# Side-chain replacements in a nanobody against a HIT domain protein

Target, a HIT domain-containing protein from Bacteria candidate phyla: MGNARFDDQKAVMQKILESGDCPFCPENLAKYHHGKVLREGNSWILTFNQWPREHAKYHLLLILKEHAVSLAELSQEASNEFFDHMRWAERRFMVRGGLLFMRFGETEYSGASVNHLHAQFIVPDKEAPNFEPVRFKVG

Starting nanobody (VHH): QVQLQESGGGLVQAGGSLRLSCAASGSIISDSPMGWYRQAPGKQREFVAISNDDMTLYAGSVKGRFTISRDNAKNTVYLQMNSLEPEDTAVYYCNVFKGYRDYWGQGTQVTVSA

Predicted structure:
């Protein structure tokens, strides 16, 4: 006999955001993340984006394991590990080129949906029949 | 249905160590997130540590001092607490997240004296 349940990860994450909480903060990330984790380091988790952009061949997320919103909050160790994961992804997926970005600071300026540092690693699917460039807005 | 039993709490001097255990019964928990929370008197329950199949995450205040680990064969999760400080004094609760529901143990008291 069932009771009302969350239907999927997206709905659960929306509820967390509506409550004013952070879906990428440690307890929520561990409870609600369903995608395969590609790498786990001391500071970051590398995973597939579960809602990849149309026309992306690969769309990865690198999520900070602690809550932070500004670049100044990143330790030297976290900064070094960031690029270790990104170089690994470049080699692992034999990337010819892509976009790496991270929204930071106040979300009304950055346009981030989640107020928690996470980077996106996107490789365009240039061989798709109806390919269009993947576009991102700031602000 | 998950039933949780914590053990290992007690009194320890600052700088000391304790190891908490939480045995689960009633369901297999190896694929469920398991964690530890704590509640000091007059404060809200706060997150301490959590582990699932792919990741292990900590509250900033305990990172580097506490280590969560699992023994799936025994259906048990552990919290190794090192370099304890008086501010770590609290009732520690085991948590399992299964079927989009939280299950809690009864708690075990940890007291760290100066």
């Amino acid at each position: 006999m069932g009771n009302a349940r969350f239907d999927d990860q997206k709905a659960v994450m929306q509820k967390i955001l509506e409550s004013g909480d952070c879906p990428f903060c440690p307890e929520n990330l561990a409870k609600y993340h369903h995608g395969k984790v590609l790498r786990e380091g001391n500071s970051w988790i590398l995973t597939f984006n579960q809602w990849p952009r149309e026309h992306a061949k690969y769309h990865l997320l690198l999520i900070l394991k602690e809550h932070a919103v500004s670049l100044a909050e990143l330790s030297q160790e976290a900064s070094n590990e960031f690029f270790d994961h990104m170089r690994w992804a470049e080699r692992r997926f034999m990337v010819r080129g892509g976009l790496l970005f991270m929204r930071f600071g106040e979300t009304e300026y950055s346009g981030a949906s989640v107020n928690h540092l996470h980077a996106q690693f996107i490789v365009p699917d240039k061989e798709a029949p109806n390919f269009e460039p993947v576009r991102f807005k700031v602000g | 249905q998950v039933q949780l039993q914590e053990s290992g709490g007690g009194l320890v001097q600052a700088g000391g160590s304790l190891r908490l255990s939480c045995a689960a019964s009633g369901s297999i928990i190896s694929d469920s997130p398991m964690g530890w929370y704590r509640q000091a008197p007059g404060k809200q329950r706060e997150f301490v540590a959590i582990s699932n199949d792919d990741m292990t995450l900590y509250a900033g205040s305990v990172k580097g001092r506490f280590t969560i680990s699992r023994d799936n064969a025994k259906n048990t999760v552990y919290l190794q607490m090192n370099s304890l400080e008086p501010e770590d004094t609290a009732v520690y609760y085991c948590n399992v997240f299964k079927g989009y529901r939280d299950y809690w143990g009864q708690g075990t008291q940890v007291t760290v004296s100066a």

The site centred on a helical stretch of the target, P26 to Y32, and the following loop, with E40, I45 and K65 alongside. The binder's CDR2 lay against target L29, A30 and V37, its framework Y37 and F47 met target E27, and CDR3 reached target K31 and Y32. Numbering is sequential along each chain and follows no antibody scheme.

All structures and binding outcomes here were computed, and none was measured. Each variant was compared with its parent, the best design up to that point.

## 1. N52->T

Binder N52, in CDR2, hydrogen-bonded to the backbone of target A30. Threonine was predicted to strengthen binding, and the replacement was carried forward. T52 packed against A30 instead, while binder M55 gained target V37 and I45, and binder T56 added a hydrogen bond to target E40. The compact side chain may have let the loop settle closer.

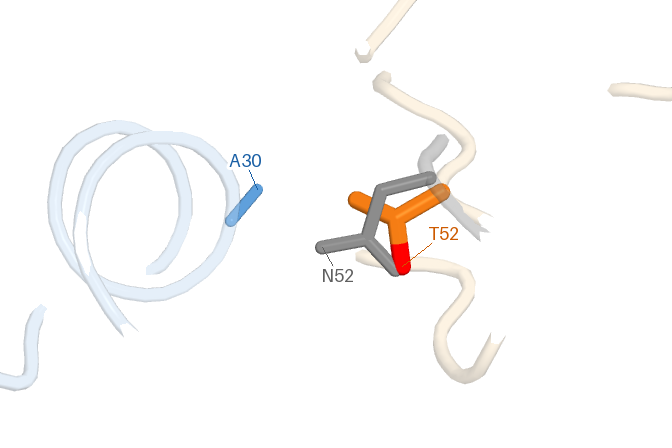
N52->T beside target A30, with the old side chain gray, the new one orange and the target blue. These views use one predicted model apiece and draw its polar contacts as dashes; a bond that most other predictions lack is treated as absent in the text.

## 2. L57->Y

Binder L57, also in CDR2, nestled among target P26, L29, A30 and K65. With tyrosine, computed binding went down sharply. The ring reached target I45 but lost L29 and K65, and binder Y37 and F47 lost their respective contacts with target E27 and P26. Despite some gains elsewhere, the added bulk probably shifted the binder out of place.

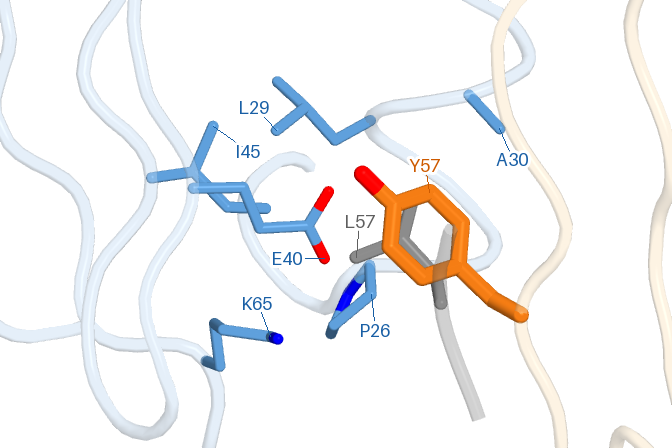
L57->Y among target P26, L29, A30, E40, I45 and K65.

## 3. Y100->W

In the parent, CDR3 residue Y100 touched target D8, V12 and Y32. Tryptophan left predicted binding about the same and was not adopted. It retained V12 and Y32 but not D8, suggesting that either aromatic ring could cover this patch.

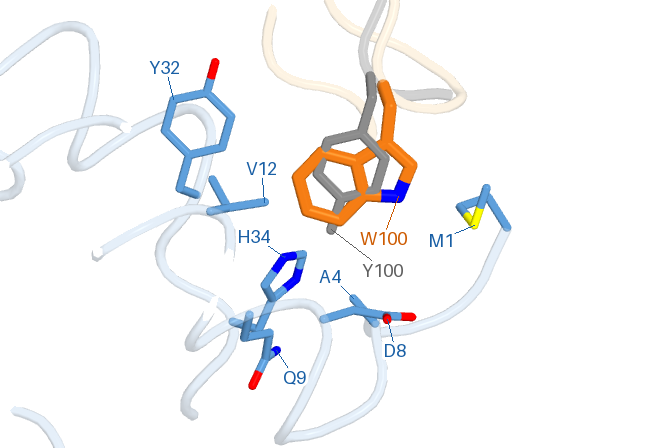
Y100->W with target residues including D8, V12 and Y32.

## 4. F97->A

Binder F97, in CDR3, rested on target K31 and Y32. Alanine was predicted to destabilize the complex severely, and no reliable binding pose emerged. A methyl group presumably could not replace the ring's packing against the lysine chain and tyrosine.

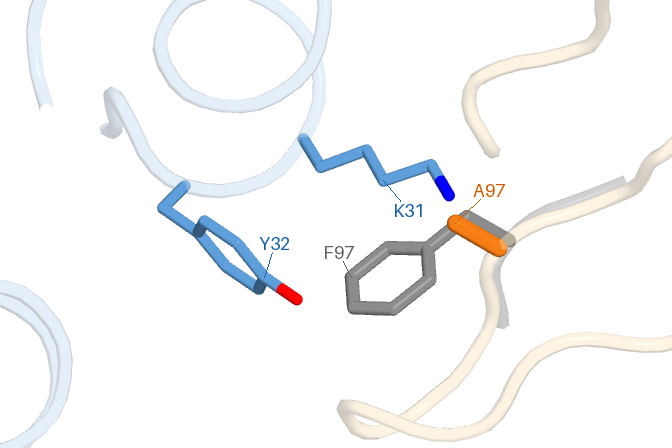
F97->A beside target K31 and Y32.

## 5. F97->L

Leucine replaced the same binder ring on target K31 and Y32. Computed binding went down steeply, leaving the nanobody's placement uncertain. Hydrophobicity alone seemed insufficient, pointing to a need for phenylalanine's size or flat face.

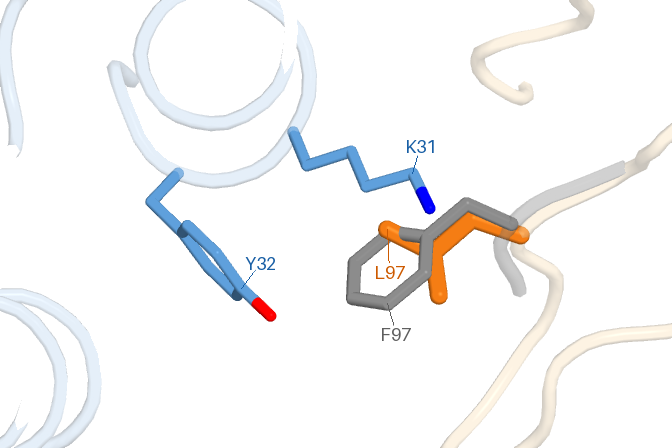
F97->L overlaid on the parent's pose, with target K31 and Y32.

## 6. D54->Q

Binder D54, in CDR2, touched only target V37. Glutamine was predicted to stabilize the complex, and this variant became the parent. Q54 hydrogen-bonded to the backbone of target G35 and V37 and packed against K36 and V37. Binder M55 gained target H33, although binder T56 lost its added bond to target E40 and binder Y100 left target D8. The longer, neutral amide can both donate and accept hydrogen bonds, which probably suited the exposed loop backbone.

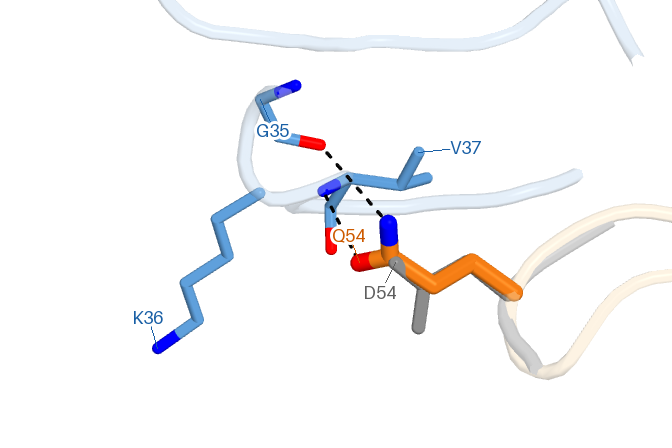
D54->Q beside target G35, K36 and V37.

## 7. Q54->Y

Tyrosine took the place of binder Q54, which bonded to the backbone of target G35 and V37. It was predicted to weaken binding greatly. The ring lay against target G35, K36 and V37 without either hydrogen bond, so packing apparently could not substitute for well-placed polar groups.

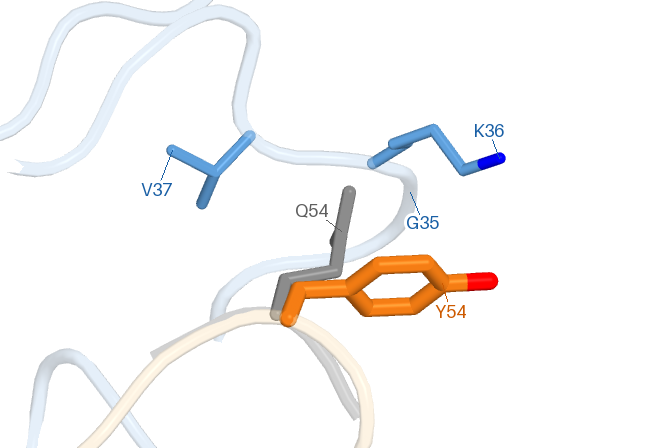
Q54->Y beside target G35, K36 and V37.

## 8. Y58->D

Binder Y58, in CDR2, only grazed target P26. Computed binding went down with aspartate. The new residue was equally peripheral, but binder M55 lost target V37. Direct contacts did not explain the result; the tyrosine may have supported the loop's shape.

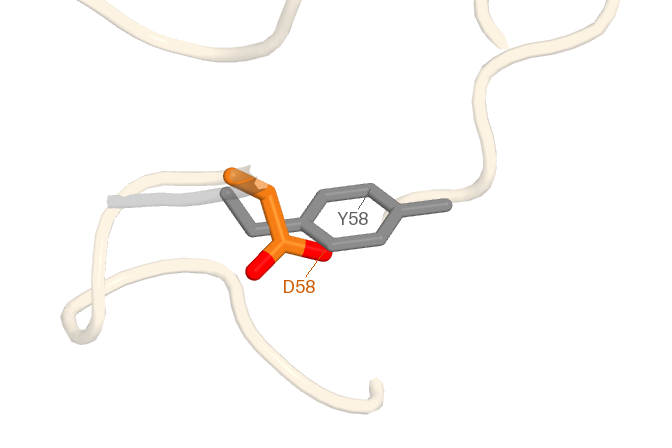
Y58->D, with no target residue near enough to draw.

## 9. T52->S + L57->M + Y58->F + F97->P

Binder T52 touched target A30, and binder L57 sat among target P26, L29, A30 and K65. Binder Y58 skimmed target P26, while F97 covered target K31 and Y32. Together the replacements were predicted to destabilize the complex greatly, with no dependable pose. Losing F97 could have sufficed, given variants 4 and 5, but the effects were not separable.

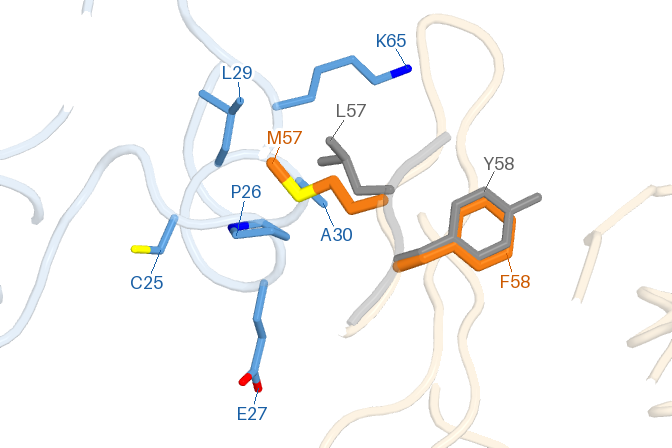
L57->M + Y58->F overlaid on the parent's pose, near target P26, L29, A30 and K65.

## 10. M34->A + T56->R + R101->K + D102->N

Binder M34 (CDR1) and R101 (CDR3) had no persistent target contacts. The backbone of binder T56 (CDR2) bonded to target E40 and K65, and binder D102 (CDR3) formed a salt bridge with target K31. Computed binding went up, and all four replacements were kept.

R56 preserved the backbone bonds and added a salt bridge to E40, while N102 held K31 through a neutral hydrogen bond. Binder A34 and K101 stayed off the target, and binder P33 gained packing against target A30 and K31. The new charge pair was a plausible contributor, but no replacement was tested alone.

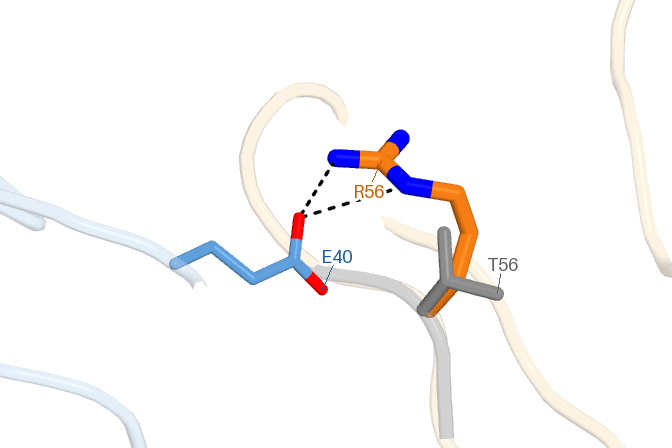
T56->R beside target E40.

## 11. R56->K + F97->G + Y100->L + N102->L

Binder R56 engaged target E40 and K65, while binder F97, Y100 and N102 between them held target K31 and Y32. This set was predicted to weaken binding drastically, and its contacts could not be assigned. Stripping two rings and a hydrogen-bond partner from CDR3 was the likely cause.

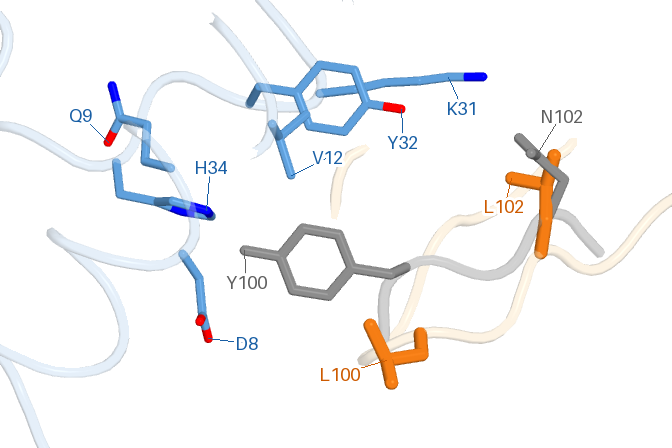
Y100->L + N102->L overlaid on the parent's pose, near target V12, K31, Y32 and H34.

## 12. I28->S

Binder I28, in CDR1, made no lasting contact with the target. Computed binding was essentially unchanged with serine, and the parent stayed. S28 also lay outside the interface, and a new hydrogen bond from binder Y100 to target H34 brought no evident benefit.

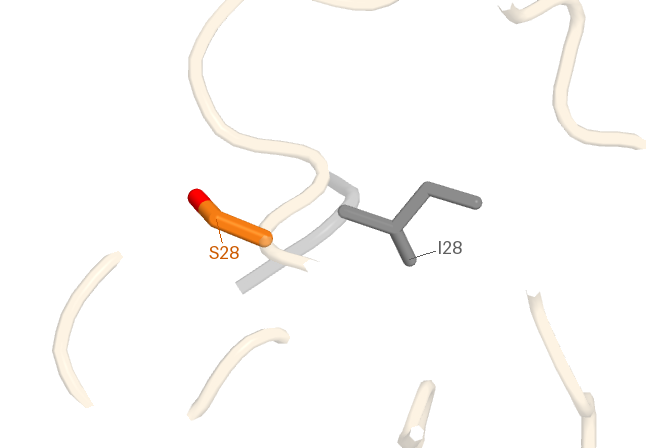
I28->S, with no target residue close enough to show.

## 13. P33->G

Binder P33, in CDR1, leaned on target A30 and K31. Glycine was predicted to weaken binding. Both contacts disappeared, and removing the rigid ring may also have loosened the loop.

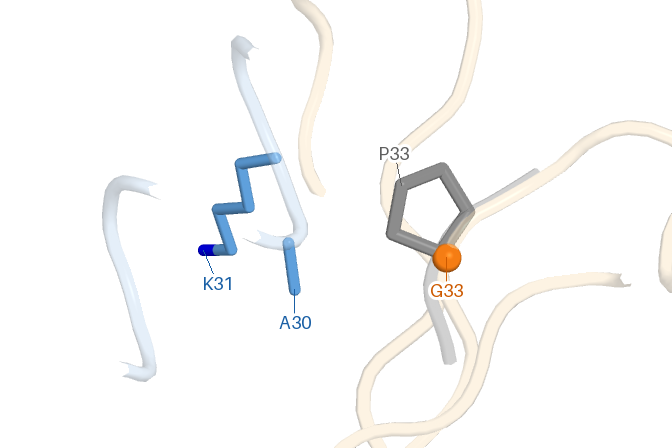
P33->G beside target A30 and K31.

## 14. P33->L + I50->Y + Y58->W + N102->S

Binder P33 and I50 (CDR2) both pressed against target A30 and K31. Binder Y58 brushed target P26, and binder N102 bonded to target K31. Computed binding went far down, and no trustworthy arrangement was found. Larger side chains may have crowded the target helix, though no single replacement could be blamed.

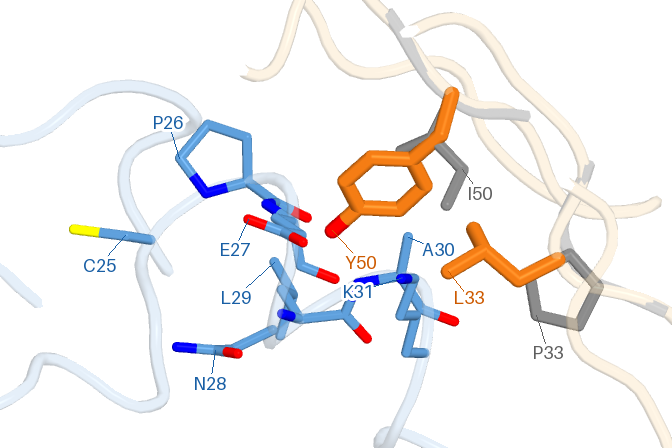
I50->Y + P33->L overlaid on the parent's pose, along target C25 to K31.

## 15. L57->I

Binder L57, packed among target P26, L29, A30 and K65, was exchanged for its isomer. The change was predicted to destabilize the complex markedly. I57 kept only P26 and L29, and binder M55 traded target V37 and I45 for A30. With size unchanged, branching nearer the backbone probably spoiled the fit.

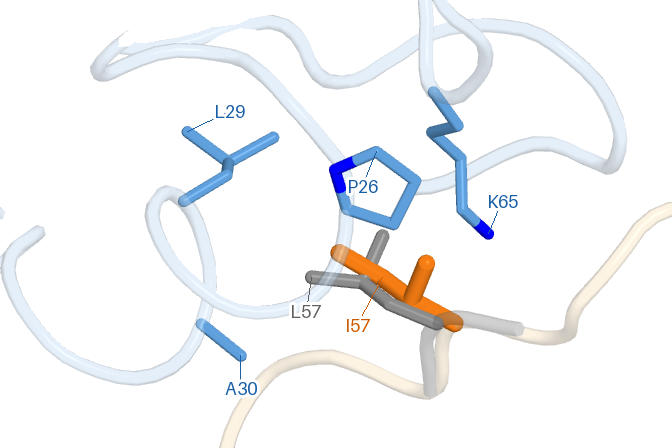
L57->I among target P26, L29, A30 and K65.

## 16. F97->Q

Glutamine replaced binder F97 against target K31 and Y32. It was predicted to weaken binding substantially, and gave no credible pose. Like alanine and leucine, it lacked the aromatic face that this spot appeared to need.

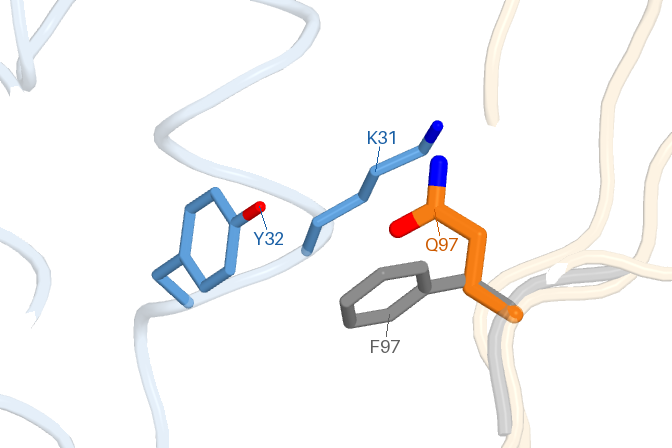
F97->Q overlaid on the parent's pose, with target K31 and Y32.

## 17. R56->H

Binder R56 made a salt bridge to target E40 and backbone bonds to E40 and K65. With histidine, computed binding held about level, so arginine remained. H56 kept the backbone bonds and met E40 through a side-chain hydrogen bond and packing, suggesting that the salt bridge itself was dispensable.

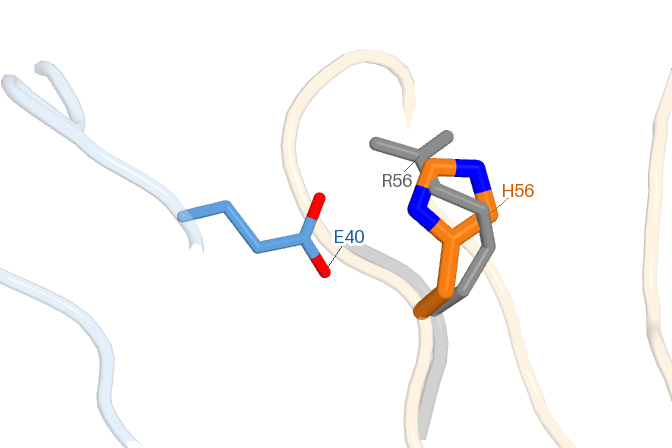
R56->H beside target E40.

## The final design and what the target favored

The best design was variant 10, carrying M34->A + N52->T + D54->Q + T56->R + R101->K + D102->N. Together these were predicted to strengthen binding greatly over the start, with a confidently modelled interface.

Final nanobody: QVQLQESGGGLVQAGGSLRLSCAASGSIISDSPAGWYRQAPGKQREFVAISTDQMRLYAGSVKGRFTISRDNAKNTVYLQMNSLEPEDTAVYYCNVFKGYKNYWGQGTQVTVSA

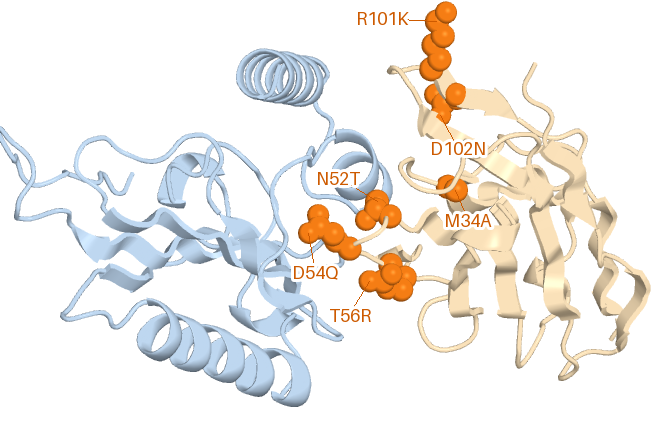
The final complex, with the target pale blue, the binder pale orange and side chains that differ from the start as orange spheres.

The predictions favored closely fitted packing on the target helix: phenylalanine at binder 97 over target K31 and Y32, leucine at binder 57, and proline at 33 and threonine at 52 against target A30. Binder Y37, F47, I50 and M55 completed this surface, although none was varied alone.

Around that core, they favored glutamine at binder 54 for the target's loop backbone, and arginine or histidine at 56 for target E40. Binder Y37, N95 and N102 supplied hydrogen bonds to target K31, and binder 100 accepted tyrosine or tryptophan.

The predictions argued against non-aromatic residues at binder 97, bulky or beta-branched ones at 57, tyrosine at 54, glycine at 33 and aspartate at 58. At 57 and 97, even another hydrophobic side chain carried a large predicted cost.